# Side chains at the interface of an antibody and a WXG100 protein

The target, a WXG100 family type VII secretion protein from Nocardia: MGDELSISPEKVRAAATRLVSLQATLTAAARDIDTKNTSLYDGWTGSAAESMKQIWQRDFGEMKTFIDELTGLAENLTTVADQVEATDTANSNAITQIQAPGNERDA

The starting antibody Fv: VH: EVQLVESGGGLVQPGGSLRLSCAASGFRFDNYYMSWVRQAPGKGLEWVSLITPDGGATYYADSVKGRFTISRDNSKNTLYLQMNSLRAEDTAVYYCARIRLPAFDLAMAVWGQGTLVTVSS VL: DIQMTQSPSSLSASVGDRVTITCQASQDIYKLLNWYQQKPGKAPKLLIYDADKLQTGVPSRFSGSGSGTDFTFTISSLQPEDIATYYCQQSYSYRLTFGQGTKVEIK

The two are predicted to dock like this:
């Protein structure tokens, strides 16, 4: 329990940045797969082709939803980092005022 | 606060050149796709160009391809549009815009107030 | 390029009326469509992204729907401050395109 689980705003922000990078990579991959699938089915018609296109459209939508959730997590981490910094500042100010009533802490 | 401020617009003769700048502040610039959009007087919005966060890929409308160059300097938090061989039909207010995250939507959630470019003899 | 066609090009309605604007894409764009409001002399403002998701800070009277090629934007109860031109924009392609705009006026 010493300095257990101390949250570093800088490390939390780095994690958020990494999640933004991951969502960008997954977005590019999802769009690339869609392009390849669209090309694959070009000129193919009939009930089998329509069924497979619908399955891909569903899966593409699910991938987009997941990517949106990663972005939301990055935003939540940024909010946590901001809150930790604000709390640390408030605690530092409160300690300074307590330690300096009459302008001394230890002297 | 998040801000985009365009500059560099003005009056230029046909065939001339102009460089627009967009100064970004209040956010981590290198995380975002950026875009230029223009609007001729009394007309609708026309997308001009898009650039990836690291500047590694650029995209242009056919009307400007080969004449305009989008670029960014992430160390200066600045987006640029170099406009060469300007024509009368390039007369417009030019907006810079930040694409929201996730970039999948390519939605322009933050806009500057625009800078006017007038191409006239 | 993907052509976006808005209807109508202009409309007049009374305060409190339900207003509907449509946008049609020249190919399937899934739900990758955004809606913007532009008031005279101002920069555009994002209202709806991903066809039906409300941007933060946008009043709930604005909504969107659709997928594929046919999309609808609705103002459930028109307010005086909603006088503006509205644009759809597809984001399926990195070569973005806007619709031609719909001017909304109060009778």
């Amino acid at each position: 329990m010493g300095d257990e689980l101390s949250i570093s705003p800088e490390k939390v922000r780095a994690a958020a940045t990494r999640l933004v990078s991951l969502q960008a990579t997954l977005t590019a991959a999802a769009r690339d797969i869609d392009t390849k699938n669209t090309s694959l089915y070009d000129g193919w018609t009939g009930s089998a082709a329509e069924s497979m296109k619908q399955i891909w459209q569903r899966d593409f939508g699910e991938m987009k939803t997941f990517i949106d959730e990663l972005t939301g997590l990055a935003e939540n981490l940024t909010t946590v980092a901001d809150q930790v910094e604000a709390t640390d500042t408030a605690n530092s100010n409160a300690i300074t005022q307590i330690q300096a009533p009459g302008n001394e802490r230890d002297a | 606060e998040v801000q985009l401020v365009e500059s560099g617009g003005g009056l230029v003769q046909p065939g001339g050149s102009l460089r627009l700048s967009c100064a970004a502040s209040g956010f981590r610039f290198d995380n975002y796709y950026m875009s230029w959009v223009r609007q001729a007087p009394g007309k609708g919005l026309e997308w001009v160009s898009l650039i990836t966060p690291d500047g590694g890929a650029t995209y242009y409308a056919d009307s400007v391809k080969g004449r305009f160059t989008i670029s960014r300097d992430n160390s200066k938090n600045t987006l640029y549009l170099q406009m060469n061989s300007l024509r009368a039909e390039d007369t417009a207010v030019y907006y810079c815009a930040r694409i929201r995250l996730p970039a999948f939507d390519l939605a322009m959630a933050v806009w500057g107030q625009g800078t006017l470019v007038t191409v006239s003899s | 390029d993907i052509q976006m066609t808005q209807s109508p090009s202009s409309l007049s309605a009374s305060v409190g009326d339900r207003v509907t604007i449509t946008c049609q894409a020249s190919q399937d764009i899934y739900k990758l469509l955004n809606w913007y409001q532009q008031k005279p002399g101002k920069a555009p403002k994002l209202l709806i992204y991903d066809a039906d998701k409300l941007q933060t800070g946008v009043p709930s009277r604005f909504s969107g729907s659709g997928s594929g090629t046919d999309f609808t934007f609705t103002i459930s109860s028109l307010q005086p401050e909603d006088i503006a031109t509205y644009y759809c924009q597809q984001s399926y392609s990195y070569r973005l395109t806007f619709g031609q705009g719909t001017k909304v006026e109060i009778k």

The site is helical and mixes charged residues, including target R31, D34, K64 and D68, with hydrophobic ones such as V20 and F60. Antibody residues are marked HC (heavy chain) or LC (light chain) and numbered sequentially along each chain; unmarked residues belong to the target.

All structures here are predicted, and every shift in binding is computed from them rather than measured. Each variant is built on and compared with the template, the best design so far.

## The HC CDR3 loop and its LC neighbours

Provided HC F104L and LC Y92F are both present, the antibody's hold on the target is predicted to loosen. In the template, HC F104 lies against T27, F60 and K64, while LC Y92 hydrogen bonds to D34. Leucine offers less surface and phenylalanine lacks the hydroxyl, so either could be responsible. The variant cannot be placed reliably on the target.

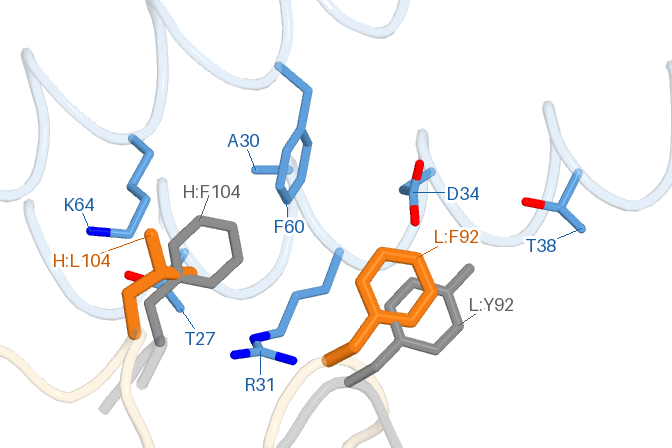
HC F104L and LC Y92F near target T27, R31, D34 and F60, with old side chains gray, new ones orange and target residues blue. In every panel, a dashed line is a polar contact in that particular model; a bond that most other predictions lack is treated as absent in the text.

HC L101I with LC S91Y likely makes a poorer binder than the template. HC L101, in CDR3, rests on V20, and LC S91, also in CDR3, makes a backbone hydrogen bond with R31. No dependable structure emerges, but a tyrosine may crowd a close approach that serine permits.

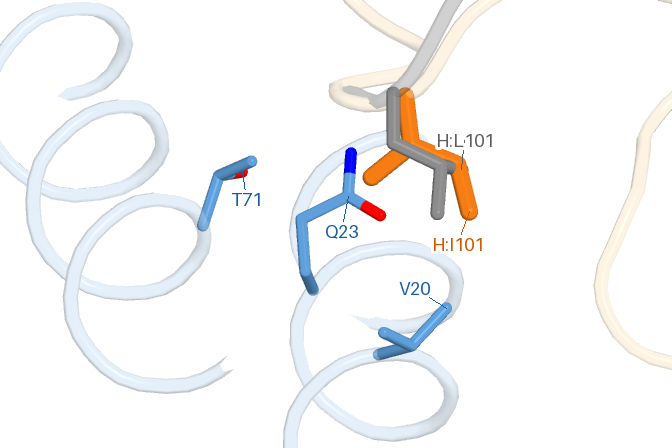
HC L101I beside target V20, Q23 and T71.

For the variant with HC F104M and LC K31D, predicted affinity rises. Methionine keeps the ring's contacts with T27, F60 and K64. In CDR1, LC K31 had no lasting contact, whereas LC D31 forms a salt bridge with K64. HC D105 loses its own bridge to K64, along with its unfavorable proximity to D68, and HC P102 gains contact with Q23. Placing an acid near the target lysine plausibly explains the gain, though neither change is tested alone. Both enter the template.

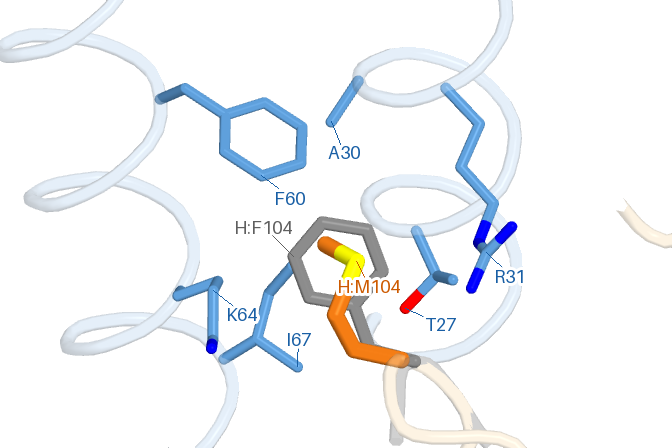
HC F104M among target T27, R31, F60 and K64.

The combination of HC L106V and LC Y92F greatly hurts predicted binding. HC L106, in CDR3, leans on R31, which the shorter valine may not reach, and the LC Y92 hydroxyl is again removed. With the variant's position unresolved, both explanations remain inferences.

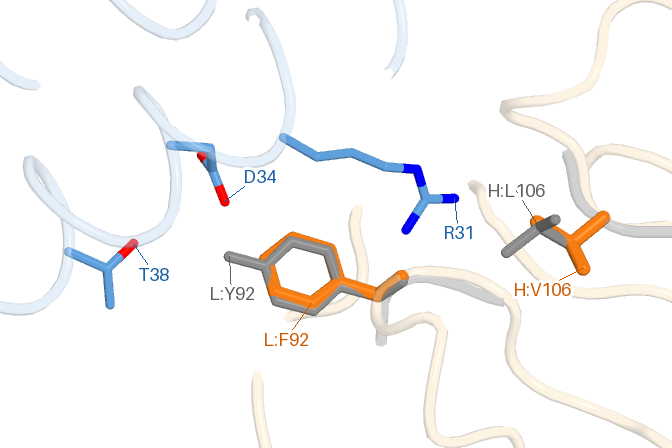
HC L106V and LC Y92F, laid onto the template's pose near target R31, D34 and T38.

## The rings and the CDR1 loops

With LC Y30W and LC Y94T in place, the modelled hold loosens. LC Y30, in CDR1, hydrogen bonds to D34 and covers Q57 and F60; tryptophan is bulkier and puts its donor elsewhere. Threonine removes the CDR3 ring that lay against R31. The new contacts are uncertain.

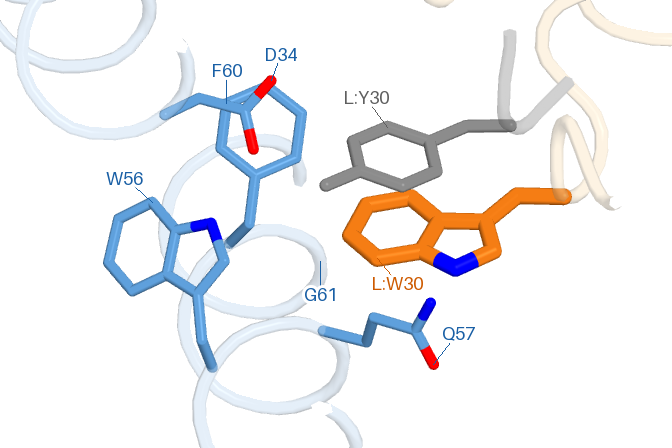
LC Y30W near target D34, W56, Q57 and F60.

HC M104Q together with LC Y94W is likely a far poorer binder, and no trustworthy complex is obtained. Glutamine resembles methionine in length but brings a polar amide to the patch at T27 and F60, where it may shed water without finding a partner. Tryptophan may also be too large beside R31.

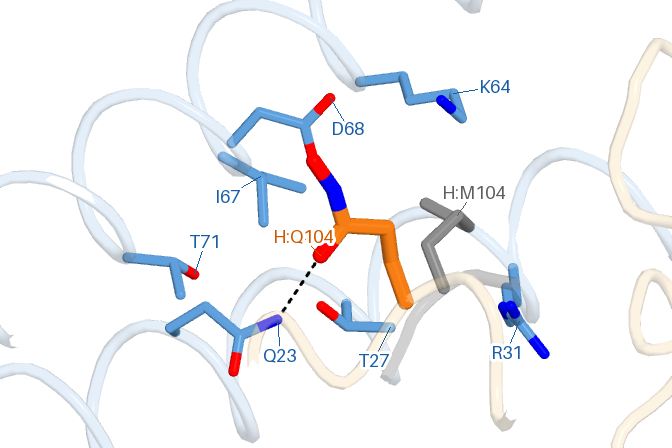
HC M104Q near target T27, R31, K64 and I67.

For HC R28T with LC L32W, both in CDR1 loops, computed affinity falls sharply. HC R28 hydrogen bonds to T17, a reach that threonine probably cannot match. LC L32 only grazes R31, F60 and K64, but light contact need not mean room for tryptophan. The modelling leaves the variant's placement open.

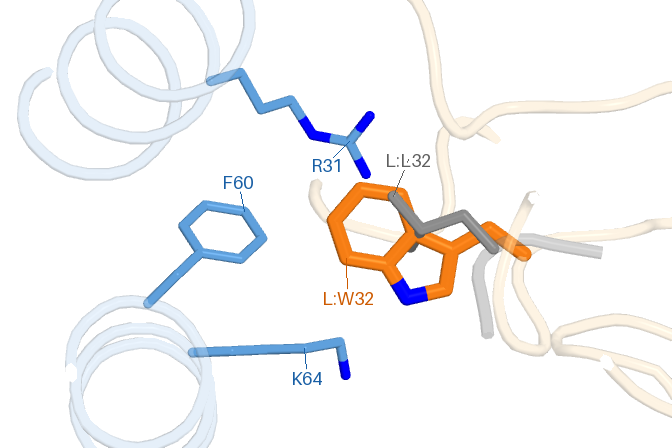
LC L32W beside target R31, F60 and K64.

## The flanks of HC CDR3 and the LC surface

Pairing HC L101H with HC P102A hurts predicted binding. The template's leucine touches V20, and its proline sits against Q23, D68 and T71. Histidine is more polar than leucine and alanine frees a backbone that proline restrains, so the loop may fit less well, although no clear structure confirms this.

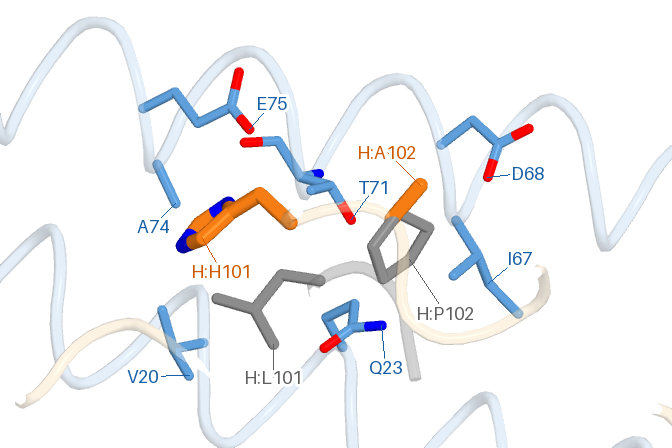
HC L101H and HC P102A near target V20, Q23, D68 and T71.

When HC L106D and LC S91Q are present, the hold is expected to loosen greatly. Both original residues meet R31, the leucine by packing and the serine by a backbone hydrogen bond. An aspartate might seem suited to arginine, but no credible arrangement results. Burying the charge could be costly, or glutamine could be too long.

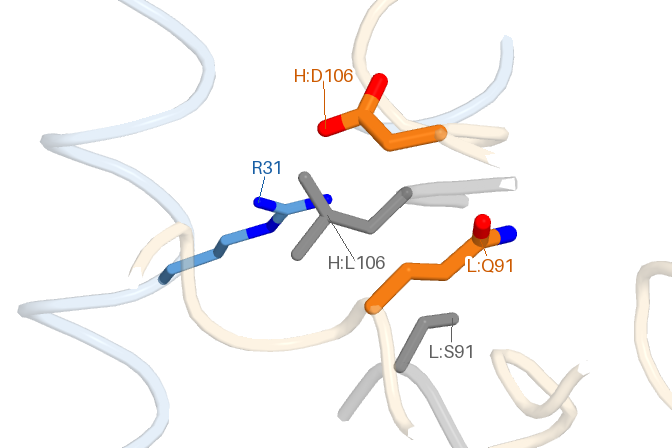
HC L106D and LC S91Q around target R31.

HC G26V with LC L32Y likely gives a much poorer binder, whose orientation is uncertain. HC G26, in CDR1, has no regular contact with the target, so any effect there may come through loop shape. Tyrosine, like tryptophan before it, may overfill the space LC L32 occupies beside F60 and K64.

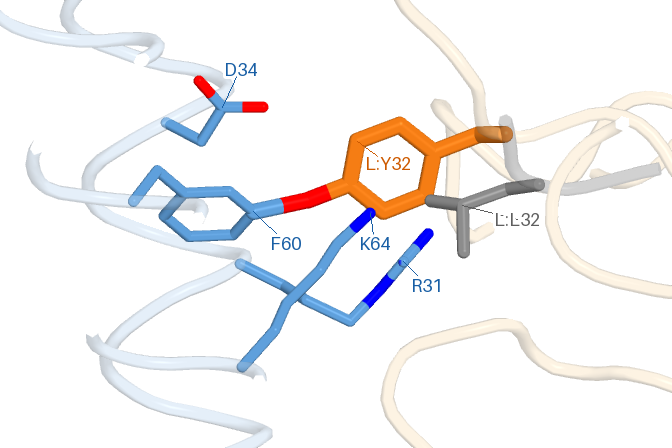
LC L32Y near target R31, D34, F60 and K64.

For LC Y30F with LC Y92F, predicted affinity drops steeply, and the complex is poorly defined. Both tyrosines hydrogen bond to D34. These changes keep the rings and remove only the hydroxyls, which suggests that the carboxylate needs its donors, without showing how much each one contributes.

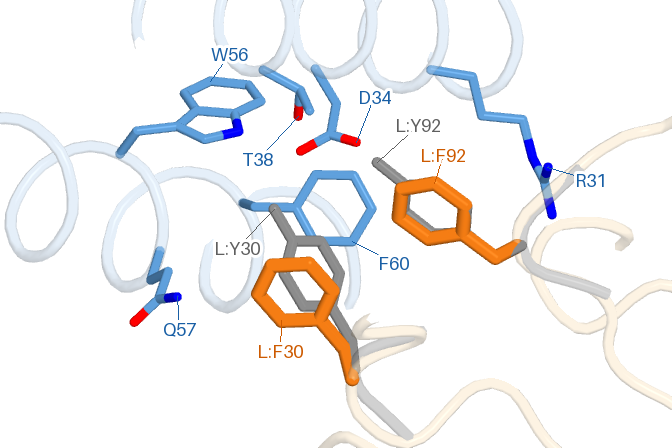
LC Y30F and LC Y92F, laid onto the template's pose near target R31, D34, Q57 and F60.

## The surface around target Q23 and T27

Introducing HC M104F and LC Y94H greatly helps predicted binding. The restored phenylalanine keeps methionine's contacts, adds packing with A30, R31 and I67, and gains a backbone hydrogen bond with D68. LC H94 touches T27 and A28 as well as R31, the tyrosine's only partner.

The HC also shifts. HC Y33 meets A24, HC N31 and HC L101 leave V20, and HC R28 gives up T17 to lie against T78, near the like-charged R13. Since the same phenylalanine reached fewer residues in the starting design, its closer fit probably depends on the LC changes around it. Both changes join the template.

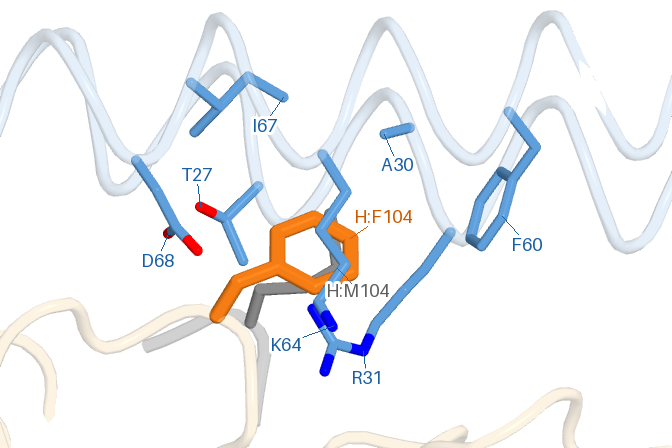
HC M104F among target T27, A30, R31, F60, K64 and I67.

Provided HC A103P and LC H94F are present, the modelled hold tightens. HC A103 only brushed D68 and T71, whereas proline rests on Q23 and may stiffen CDR3. LC F94 keeps histidine's three partners, and its nonpolar ring may better suit the methyl groups of T27 and A28. Their separate shares are unknown, and both are carried forward.

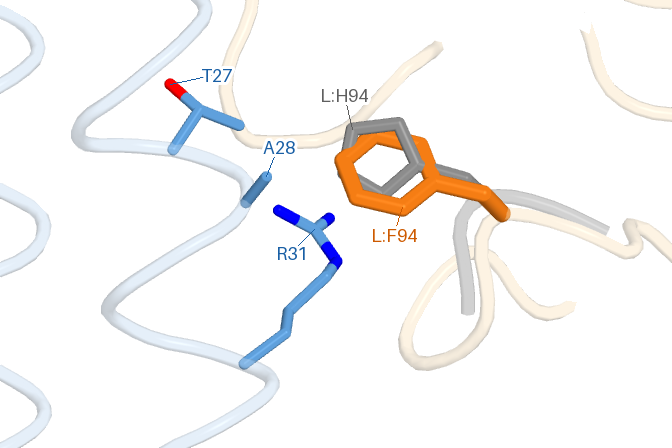
LC H94F beside target T27, A28 and R31.

HC P102L with HC P103Q is likely a far poorer binder. Leucine touches T71 where proline touched D68, glutamine keeps the contact with Q23, and HC L101 picks up E75. These contacts do little to explain so large a loss. Removing two adjacent prolines may leave the loop less ready to adopt its bound shape.

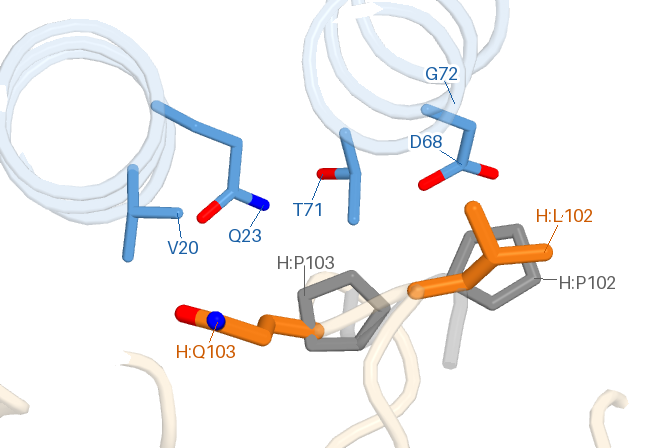
HC P102L and HC P103Q near target Q23, D68 and T71.

## The approaches to target R31 and D34

For HC L106Y with LC S91D, computed affinity falls a long way. HC L106 now only skims R31, while LC S91 retains its backbone bond there. As before, an acid offered near this arginine yields no convincing complex. The tyrosine may be too bulky, or the aspartate poorly accommodated.

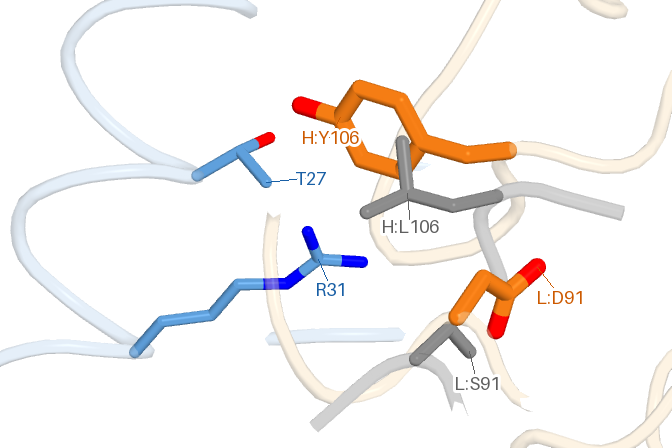
HC L106Y and LC S91D near target T27 and R31.

Combining HC D54G with LC F94Y hurts predicted binding. Glycine forfeits the hydrogen bond from HC D54, in CDR2, to S21. Tyrosine gains one to the backbone of A28 and still touches A28 and R31, but loses T27. The new bond apparently fails to repay what the pair gives up.

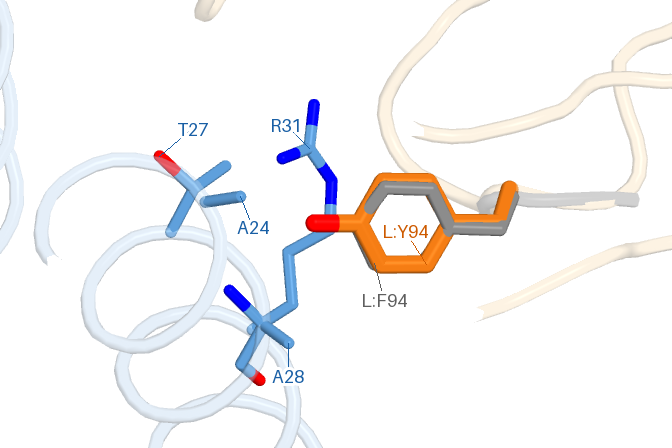
LC F94Y beside target A24, T27, A28 and R31.

With HC P102F and LC Y92W present, the hold is predicted to loosen greatly. HC P102 lies on D68, and LC Y92 now hydrogen bonds to both D34 and T35. Tryptophan probably cannot reproduce that geometry, and phenylalanine removes a backbone restraint. The variant finds no well-supported position.

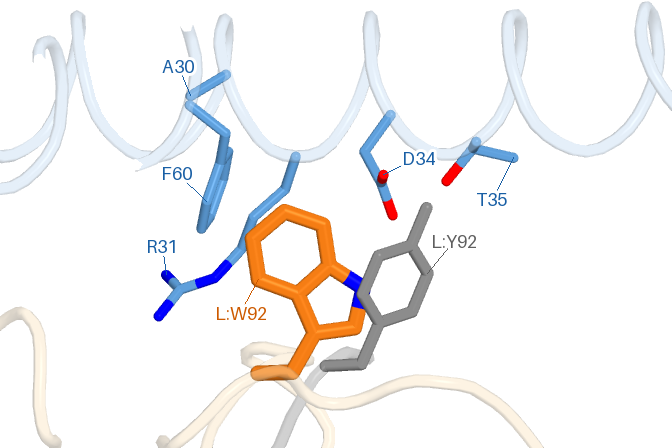
LC Y92W near target R31, D34, T35 and F60.

HC P103N with LC Y30Q likely makes a much poorer binder. Asparagine replaces the proline against Q23. Glutamine could in principle still donate a hydrogen bond to D34, but lacks the ring that covers Q57 and F60. The predicted structure is too doubtful to tell these effects apart.

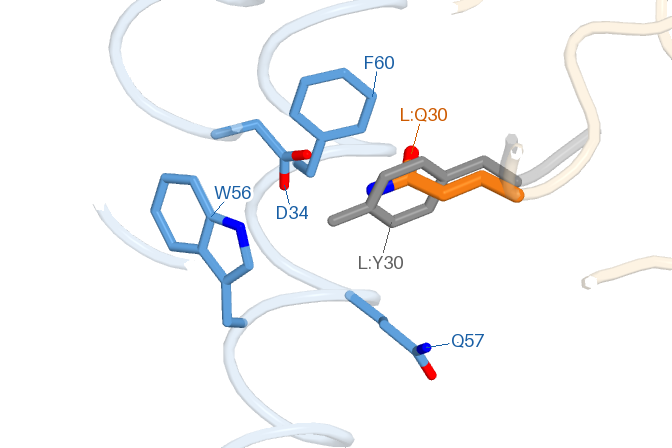
LC Y30Q, laid onto the template's pose near target D34, W56, Q57 and F60.

## What the target wants from a binder

The best design overall is the template that arose from HC A103P and LC H94F: VH: EVQLVESGGGLVQPGGSLRLSCAASGFRFDNYYMSWVRQAPGKGLEWVSLITPDGGATYYADSVKGRFTISRDNSKNTLYLQMNSLRAEDTAVYYCARIRLPPFDLAMAVWGQGTLVTVSS VL: DIQMTQSPSSLSASVGDRVTITCQASQDIYDLLNWYQQKPGKAPKLLIYDADKLQTGVPSRFSGSGSGTDFTFTISSLQPEDIATYYCQQSYSFRLTFGQGTKVEIK

It differs from the start by HC A103P, LC K31D and LC Y94F, and is predicted to bind far better, through a confidently modelled interface.

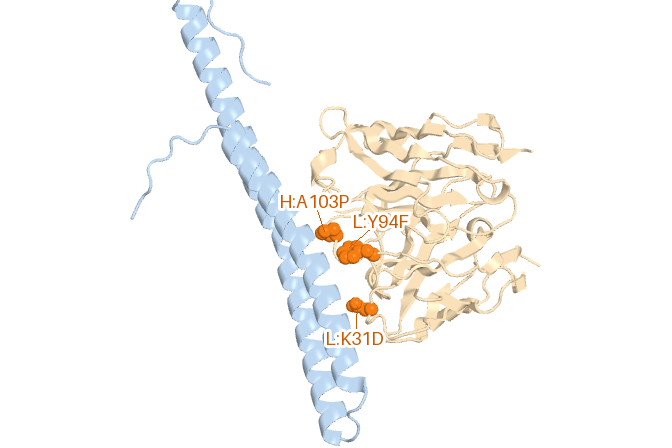
The final complex, with the target pale blue, the antibody pale orange and side chains that differ from the start as orange spheres.

The predictions favor a hydrophobic residue at HC 104, with phenylalanine reaching furthest across T27, A30, R31, F60, K64 and I67. They favor prolines at HC 102 and HC 103, against D68 and Q23, and a compact ring at LC 94, preferably phenylalanine, against T27, A28 and R31.

Around this core, they favor tyrosines at LC 30 and LC 92 to hydrogen bond with D34, aspartates at LC 31 and LC 50 to pair with K64, and HC D54 to meet S21. Near R31, the favored design keeps the small LC S91 and the leucines at LC 32 and HC 106.

The predictions argue against removing the tyrosine hydroxyls or the prolines, putting a polar amide at HC 104, enlarging LC 32 or LC 91, and placing acids at LC 91 or HC 106. Because every variant carries two changes, these preferences are inferred from patterns, and no single change is proven decisive.